# An Antibody Interface with Ferredoxin

Ferredoxin is a small iron-sulfur protein that carries electrons.

Target sequence: MIKYNILHYKEDCISCGACAAICPDFWEMDEEGMAHLKESHKVEDHWERQINSEDSRARNQEAAEACPVNIIKLQKID

The binder is an antibody Fv, with heavy and light variable domains.

Starting sequences: VH: QVELVQSGAEVKKPGESLKISCKGSGYTFTSKIIGWVRQAPGKGLEWMGIILPGWGFKRYSPSFQGQVTISADKSISTAYLQWSSLKASDTAMYYCAREEMLGEIGVFAYWGQGTLVTVSS VL: DIALTQPASVSGSPGQSITISCTGTSSDVKDLKYLSWYQQHPGKAPKLMIYEVSKRPSGVSNRFSGSKSGNTASLTISGLQAEDEADYYCSSAGPSIGGWVFGGGTKLTVL

Co-folded model of the target and the binder:
């Protein structure tokens, strides 16, 4: 089983909206206009959510690549 | 080499439509953000908006929302900036620029040569 | 609106060092962490000189350096040369625009 952690540095978001438009199953724009990773939890200065499928990884990779300020990251978990 | 080549200068009258182009080469066109930047004569740079051609995602500066249309044709690696009805105040140099992620920040590292649009009666 | 304020002009003599300032005038241009500098010669497209406040892209002379203090960023050009005469723009990103913004620009004259 492939596991990844999605990291989102939400406080650095510039509210462009690309991630939510590209990958609405995982991303939404909150009431303040900032991107939010659905079903994530806050860890220190960022938000995290574990995923365990290649489909989820690929879709979130597209969202990460569309972000103009590189605040969405994917980390493989052993 | 990454290259952005823009269409030639335009002289138009108020009320006319216009579509100017920016052709990208030397990279995967669909994978990079193209932005449009306006510079009125003797004035500074103004960010107008962006397009991510692979997904058709667009974002406009609030100052330009509803004033122009940004689009792309992936089959010929070309982005467009379009007006339905030009005004004299649209007289400016228009640049396209491609985003590059340097470190953690997307910046406009590659620029077209500019397209001068003159709108006068 | 412009959220980044620059002086209209600065001048210096060949060999001197000069500094161009860029002050954030809106809270949504946070910390200037996305601050970049562009150089534009007359009739030419802008060229990226500095990104992330102080980093130089490949091919940019180490005579160009960037820094920040508080909500003011600075571009410093050492060993001023005639070809440095140009307009300089700072740029940043912020949530109120959902994209990028440029400062008003500074004309550098080399006397």
């Amino acid at each position: 089983m492939i596991k990844y952690n999605i990291l989102h540095y939400k406080e650095d978001c510039i509210s462009c909206g690309a991630c939510a438009a590209i990958c609405p199953d995982f991303w939404e724009m909150d009431e303040e206009g900032m991107a939010h990773l659905k079903e994530s939890h806050k860890v220190e200065d960022h938000w995290e959510r574990q995923i365990n499928s290649e489909d989820s990884r690929a879709r979130n990779q597209e969202a990460a690549e569309a972000c103009p300020v590189n605040i969405i990251k994917l980390q493989k978990i052993d | 080499q990454v290259e952005l080549v823009q269409s030639g200068a335009e002289v138009k009258k108020p009320g006319e439509s216009l579509k100017i182009s920016c052709k990208g080469s030397g990279y995967t066109f669909t994978s990079k953000i193209i932005g449009w930047v306006r510079q009125a004569p003797g004035k500074g740079l103004e960010w107008m908006g962006i397009i991510l051609p692979g997904w058709g995602f667009k974002r406009y500066s609030p100052s330009f929302q509803g004033q122009v249309t940004i689009s792309a044709d992936k089959s010929i690696s070309t982005a467009y900036l379009q007006w339905s009805s030009l005004k004299a105040s649209d007289t400016a140099m228009y640049y396209c620029a491609r985003e590059e992620m340097l470190g953690e920040i997307g910046v406009f590292a590659y620029w077209g040569q500019g397209t001068l649009v003159t709108v006068s009666s | 609106d412009i959220a980044l304020t620059q002086p209209a002009s600065v001048s210096g003599s060949p060999g001197q060092s000069i500094t161009i300032s860029c002050t954030g005038t809106s809270s949504d241009v946070k910390d200037l962490k996305y601050l970049s500098w562009y150089q534009q010669h007359p009739g030419k497209a802008p060229k990226l000189m500095i990104y992330e406040v102080s980093k130089r892209p490949s091919g940019v002379s180490n005579r160009f350096s960037g820094s920040k203090s508080g909500n003011t960023a600075s571009l410093t050009i050492s060993g001023l040369q005639a070809e440095d005469e140009a307009d300089y723009y700072c740029s940043s990103a912020g949530p109120s625009i959902g994209g990028w913004v440029f400062g008003g620009g500074t004309k550098l004259t080399v006397l």

Numbering runs sequentially along each chain and follows no antibody scheme. The site on the target centers on two loops, C13 to G17 and C67 to N70, which present backbone groups and the nonpolar I14, P68 and V69. Neighboring helices contribute acidic E11, D12 and E62 and nonpolar A18, A21, I22 and A66, while a strand supplies K73.

All structures and outcomes here are computed predictions, unchecked by experiment. Each mutant is built on, and compared with, the best design so far, called the template.

## The CDR3 loops and their neighbors

The heavy E104->D/heavy G106->D/light P95->R change seems to help predicted binding. Light R95 keeps the proline's contacts with target I14 and M34 and adds hydrogen bonds to the backbone of E11 and C13, which proline cannot donate. Heavy D106 retains the glycine's backbone hydrogen bond with target P68 and now also rests against that residue. The shorter heavy D104 gives up a salt bridge to target K73 but lies against N70, still hydrogen-bonded to it.

Elsewhere, light K30 gains a salt bridge to target D12, heavy L52 shifts from target A66 to I22, and light W100 draws away from target P68. No single substitution can be credited, and all three pass into the new template.

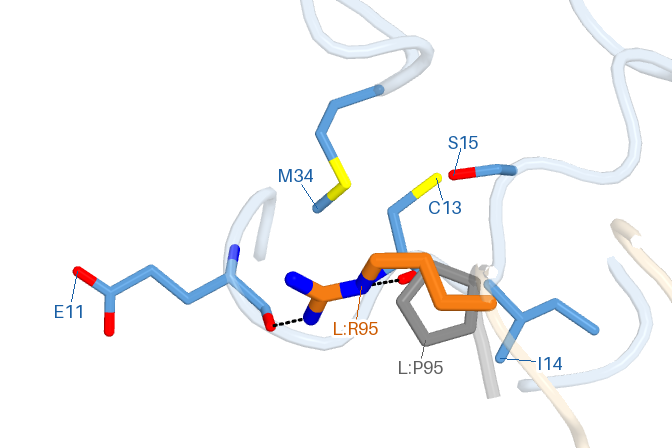
Light P95->R beside target E11, C13, I14 and M34, with the old side chain gray, the new one orange and target residues blue. Each close-up shows one of several predicted models, with close polar atoms joined by dashes; a bond that most other predictions lack is treated as absent in the text.

Assuming the binder acquires heavy E99->D/light K33->N/light G98->I, the complex is predicted to be far less stable. In the template, light K33 forms a salt bridge with target D12, heavy E99 grazes target P68, and light G98 skims target I14, S15 and C16. The mutant cannot be placed reliably on the target, so a lost charge pair and crowding at light 98 are only possible explanations.

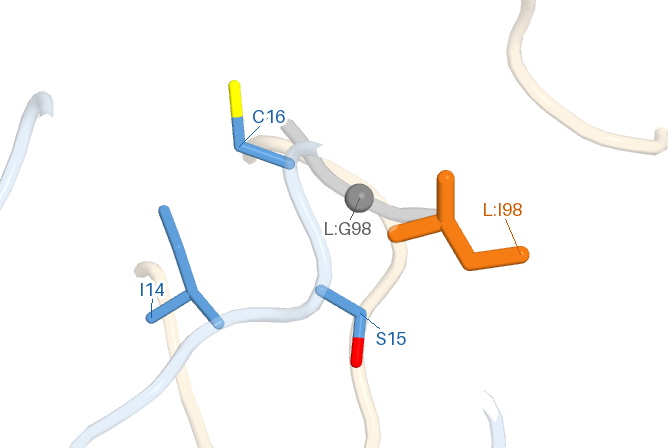
Light G98->I beside target I14, S15 and C16.

Given heavy F57->V/heavy D106->W/light R95->E, the mutant is expected to fall far short of the template in binding. No dependable model of the complex emerges. The substitutions remove a ring lying over target G17, A18 and A21, add bulk beside P68, and put a negative charge near acidic E11 and D12. Any of these could contribute.

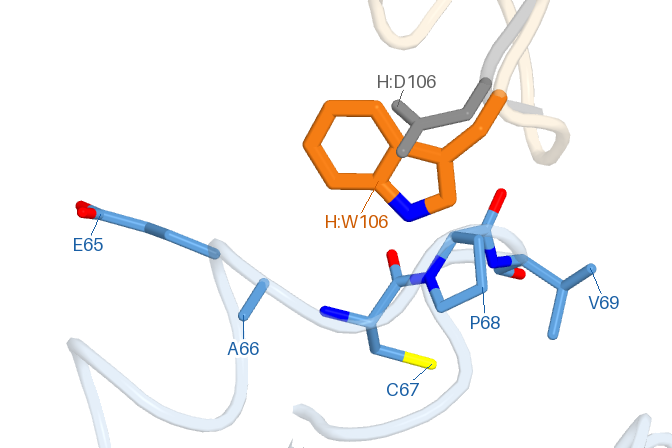
Heavy D106->W, laid onto the template's pose, beside target E65 through V69.

The light G98->T mutant's predicted binding is far below the template's. Its position on the target is uncertain, but the substitution is now isolated. Glycine has no side chain and adopts backbone angles difficult for other residues, so branched threonine may either crowd target I14 to C16 or distort its own loop.

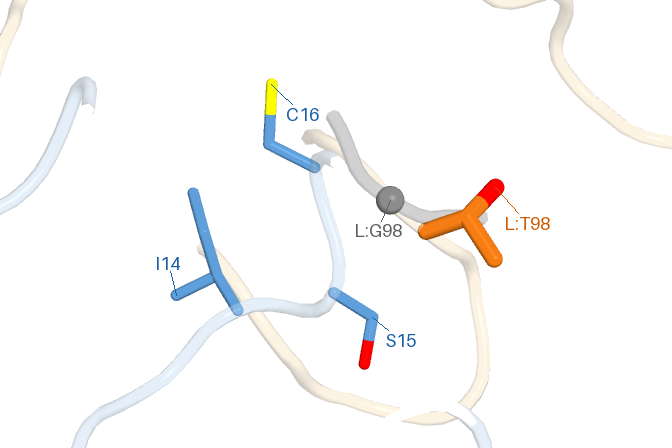
Light G98->T beside target I14, S15 and C16.

The light G98->E change seems to hurt predicted binding severely, again leaving no trustworthy arrangement of the complex. Since a flexible, charged side chain fares like a small, neutral one, the likely common cause is the loss of glycine itself.

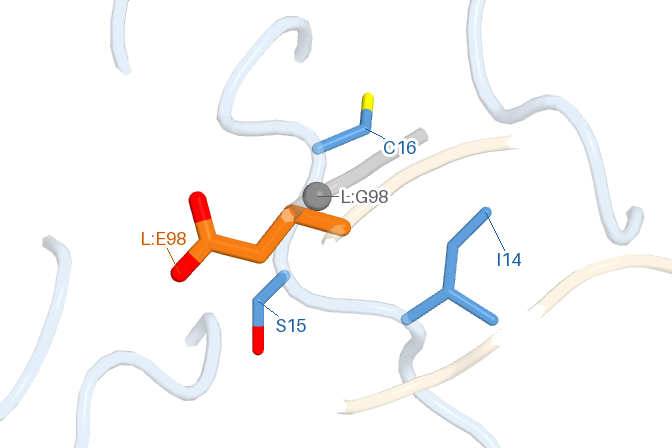
Light G98->E beside target I14, S15 and C16.

If the binder acquires heavy I105->S, the complex is expected to be about as stable as before. Serine still meets target V69, although heavy W55 loses contact with target E62. A large hydrophobic side chain appears unnecessary at heavy 105. With no gain, the template keeps isoleucine.

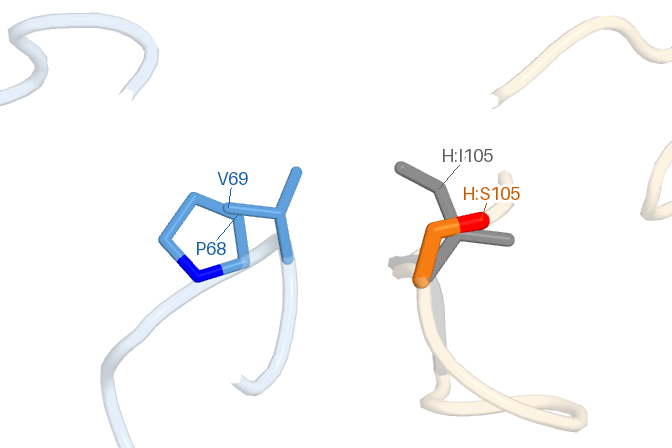
Heavy I105->S beside target P68 and V69.

## Around target V69 and across to CDR-H2

With heavy I33->V/heavy L52->V/light Y34->V, the mutant is expected to bind less well than the template. All three side chains shrink. Heavy V33 loses a faint contact with target A66, and heavy V52 scarcely reaches target I22. Light V34 loses the tyrosine's hydrogen bond to the target D12 backbone and its contact with I14, and only brushes V69. The cost may come from thinner packing in several places at once.

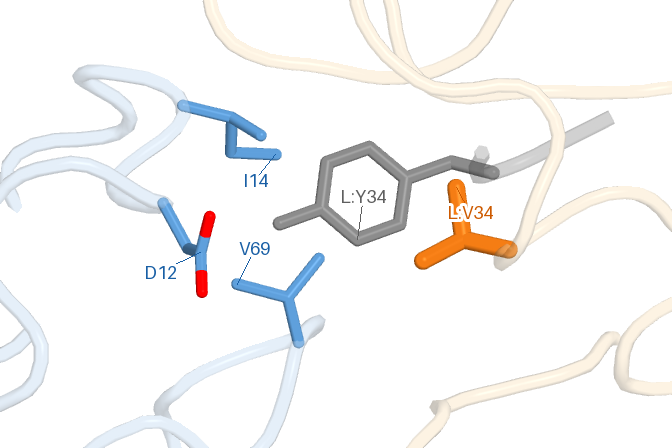
Light Y34->V beside target D12, I14 and V69.

The heavy D104->I mutant greatly underperforms the template in predicted binding. Aspartate hydrogen-bonds to target N70, as the starting glutamate does, whereas an isoleucine side chain cannot. The mutant has no reliable placement to inspect, but the comparison suggests that this position needs a polar partner for N70.

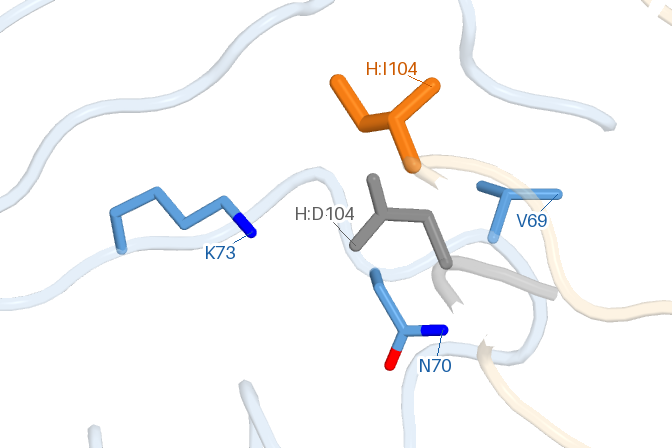
Heavy D104->I beside target V69, N70 and K73.

The heavy F57->Y/heavy R59->L/light W100->Y change seems to make little difference to predicted binding. Heavy Y57 preserves the ring's contacts with target G17, A18 and A21 and adds a hydrogen bond to the C16 backbone. Heavy L59 trades the arginine's hydrogen bond to the target S15 backbone for contact with C16. Light 100 remains at the fringe of target P68. Gains and losses may cancel, and none of these substitutions is kept.

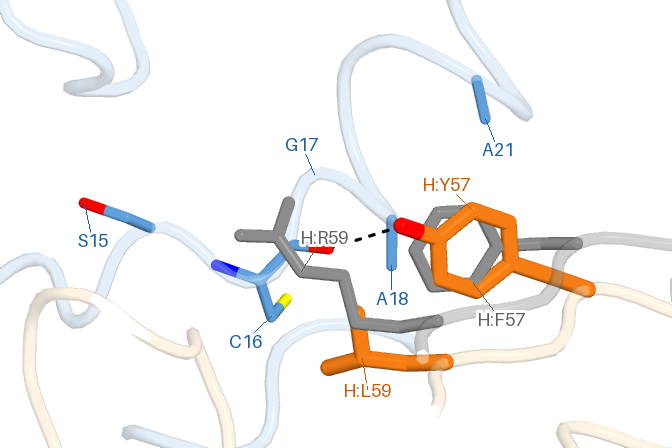
Heavy F57->Y/heavy R59->L beside target S15, C16, G17, A18 and A21.

Assuming the binder takes on light Y34->L, the modelled complex is about as stable as before, and the template stands. Leucine loses the hydrogen bond to target D12 and the contact with I14 but stays against V69. That hydrogen bond thus appears dispensable. Reaching target V69 may matter more, though the earlier valine substitution is not isolated and cannot establish this.

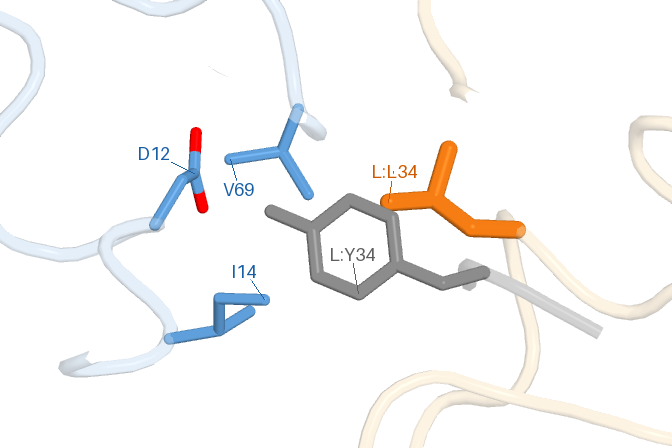
Light Y34->L beside target D12, I14 and V69.

## The helical face and the rim near target I14

Given heavy L52->F/light A93->Y/light G98->Y, the mutant is expected to bind far more weakly than the template. Aromatic rings replace smaller residues next to target I22, I14 and the I14 to C16 stretch, respectively, and no credible binding geometry results. Losing light G98 could suffice, so the other two substitutions cannot be judged.

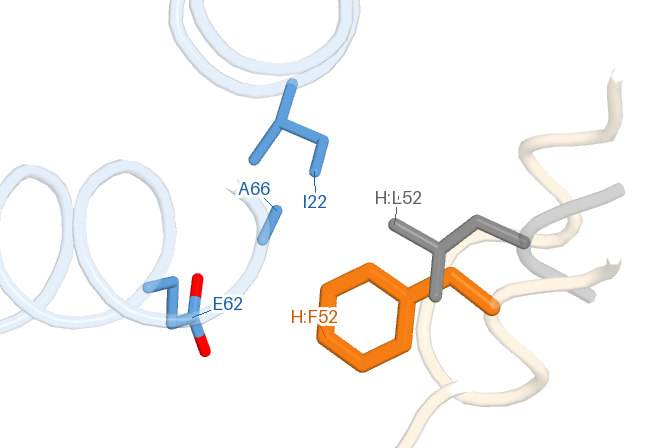
Heavy L52->F beside target I22, E62 and A66.

The heavy F57->I mutant's predicted binding trails the template's. Isoleucine touches target A21 and I22 but leaves G17 and A18 uncovered. Glycine and alanine make a shallow surface, which a broad, flat ring probably covers better than a branched side chain does.

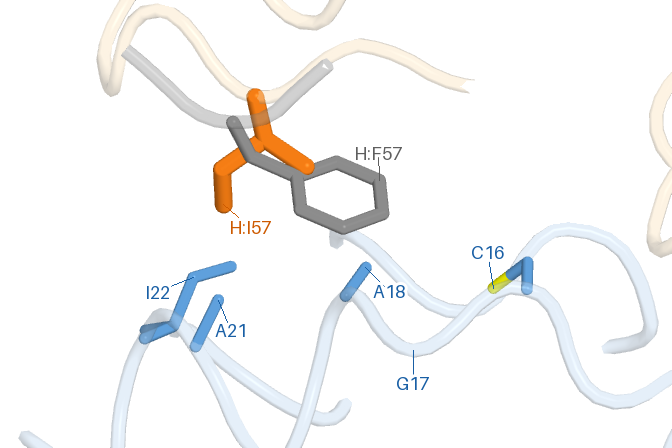
Heavy F57->I beside target G17, A18, A21 and I22.

The heavy F57->V change seems to hurt predicted binding. Valine reaches target A18 and A21 but, like isoleucine, misses G17, supporting a preference for a ring. The loss is milder than in the triple mutant containing this valine, implying that heavy D106->W, light R95->E or both add damage there.

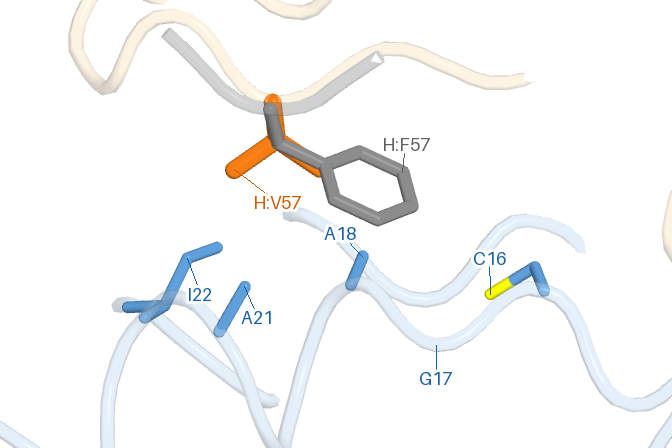
Heavy F57->V beside target G17, A18, A21 and I22.

If the binder acquires heavy W55->L/light K33->H/light R95->Y, the complex is predicted to be much less stable. Heavy L55 keeps target I22 but loses E62, and light H33 forfeits the salt bridge to target D12. Light Y95 retains target I14 but loses M34 and the hydrogen bonds to the E11 and C13 backbone. Removing positive charges beside an acidic patch is a plausible cause, though inseparable from the loss of tryptophan.

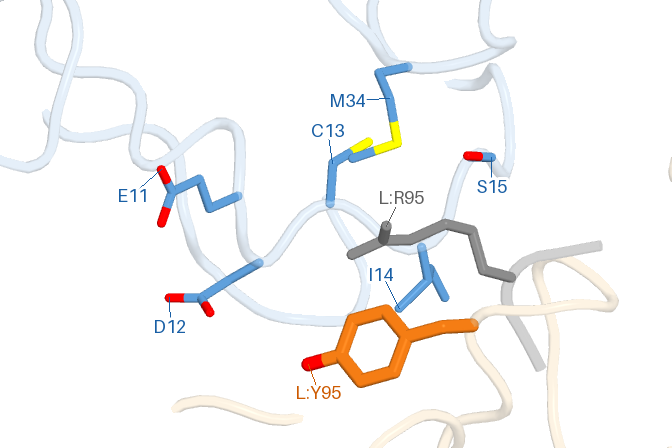
Light R95->Y beside target E11, D12, C13, I14 and M34.

Given heavy I33->F, the mutant is expected to surpass the template in binding, and the substitution is kept. Isoleucine only grazes target A66, and phenylalanine lightly touches both A18 and A66. Meanwhile, heavy L52 loses its contact with target I22, and light K30 its interactions with target E11 and D12. The contacts do not readily explain the gain.

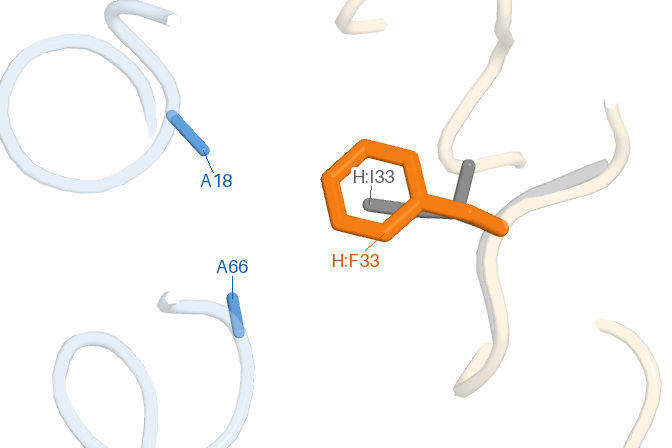
Heavy I33->F beside target A18 and A66.

## The whole interface

The best design carries heavy I33->F/heavy E104->D/heavy G106->D/light P95->R. It is predicted to bind far better than the starting Fv, with moderate confidence in the modelled interface.

Final sequences: VH: QVELVQSGAEVKKPGESLKISCKGSGYTFTSKFIGWVRQAPGKGLEWMGIILPGWGFKRYSPSFQGQVTISADKSISTAYLQWSSLKASDTAMYYCAREEMLGDIDVFAYWGQGTLVTVSS VL: DIALTQPASVSGSPGQSITISCTGTSSDVKDLKYLSWYQQHPGKAPKLMIYEVSKRPSGVSNRFSGSKSGNTASLTISGLQAEDEADYYCSSAGRSIGGWVFGGGTKLTVL

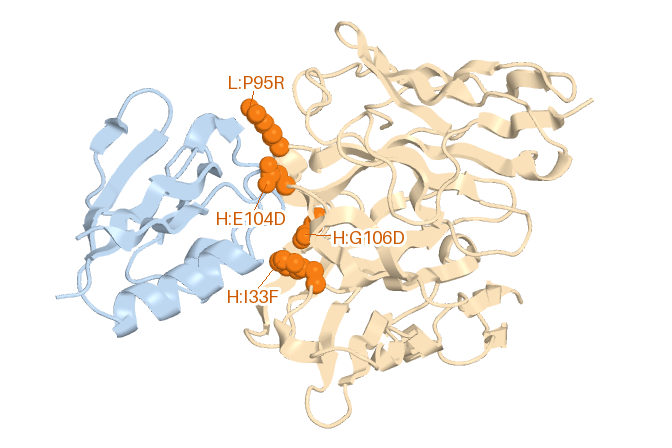
The final complex, with the target pale blue, the binder pale orange and side chains that differ from the start as orange spheres.

Along target E11 to C16, the predictions favor arginine at light 95, hydrogen-bonded to the E11 backbone, and lysine at light 33, paired with D12, although neither is tested alone. Light 98 should remain glycine. Along target P68 to N70, they favor a hydrogen-bonding side chain such as aspartate at heavy 104, supported by heavy M101 and D106 against P68. On the helical face, they favor an aromatic ring at heavy 57 and phenylalanine at heavy 33, with heavy W55 spanning target I22 and E62.

Heavy 105 tolerates serine and light 34 tolerates leucine, each still touching target V69. The changes to avoid, on these predictions, are a side chain at light 98, a hydrophobic residue at heavy 104, a branched aliphatic residue at heavy 57 and, more tentatively, the removal of positive charge from light 33 or light 95.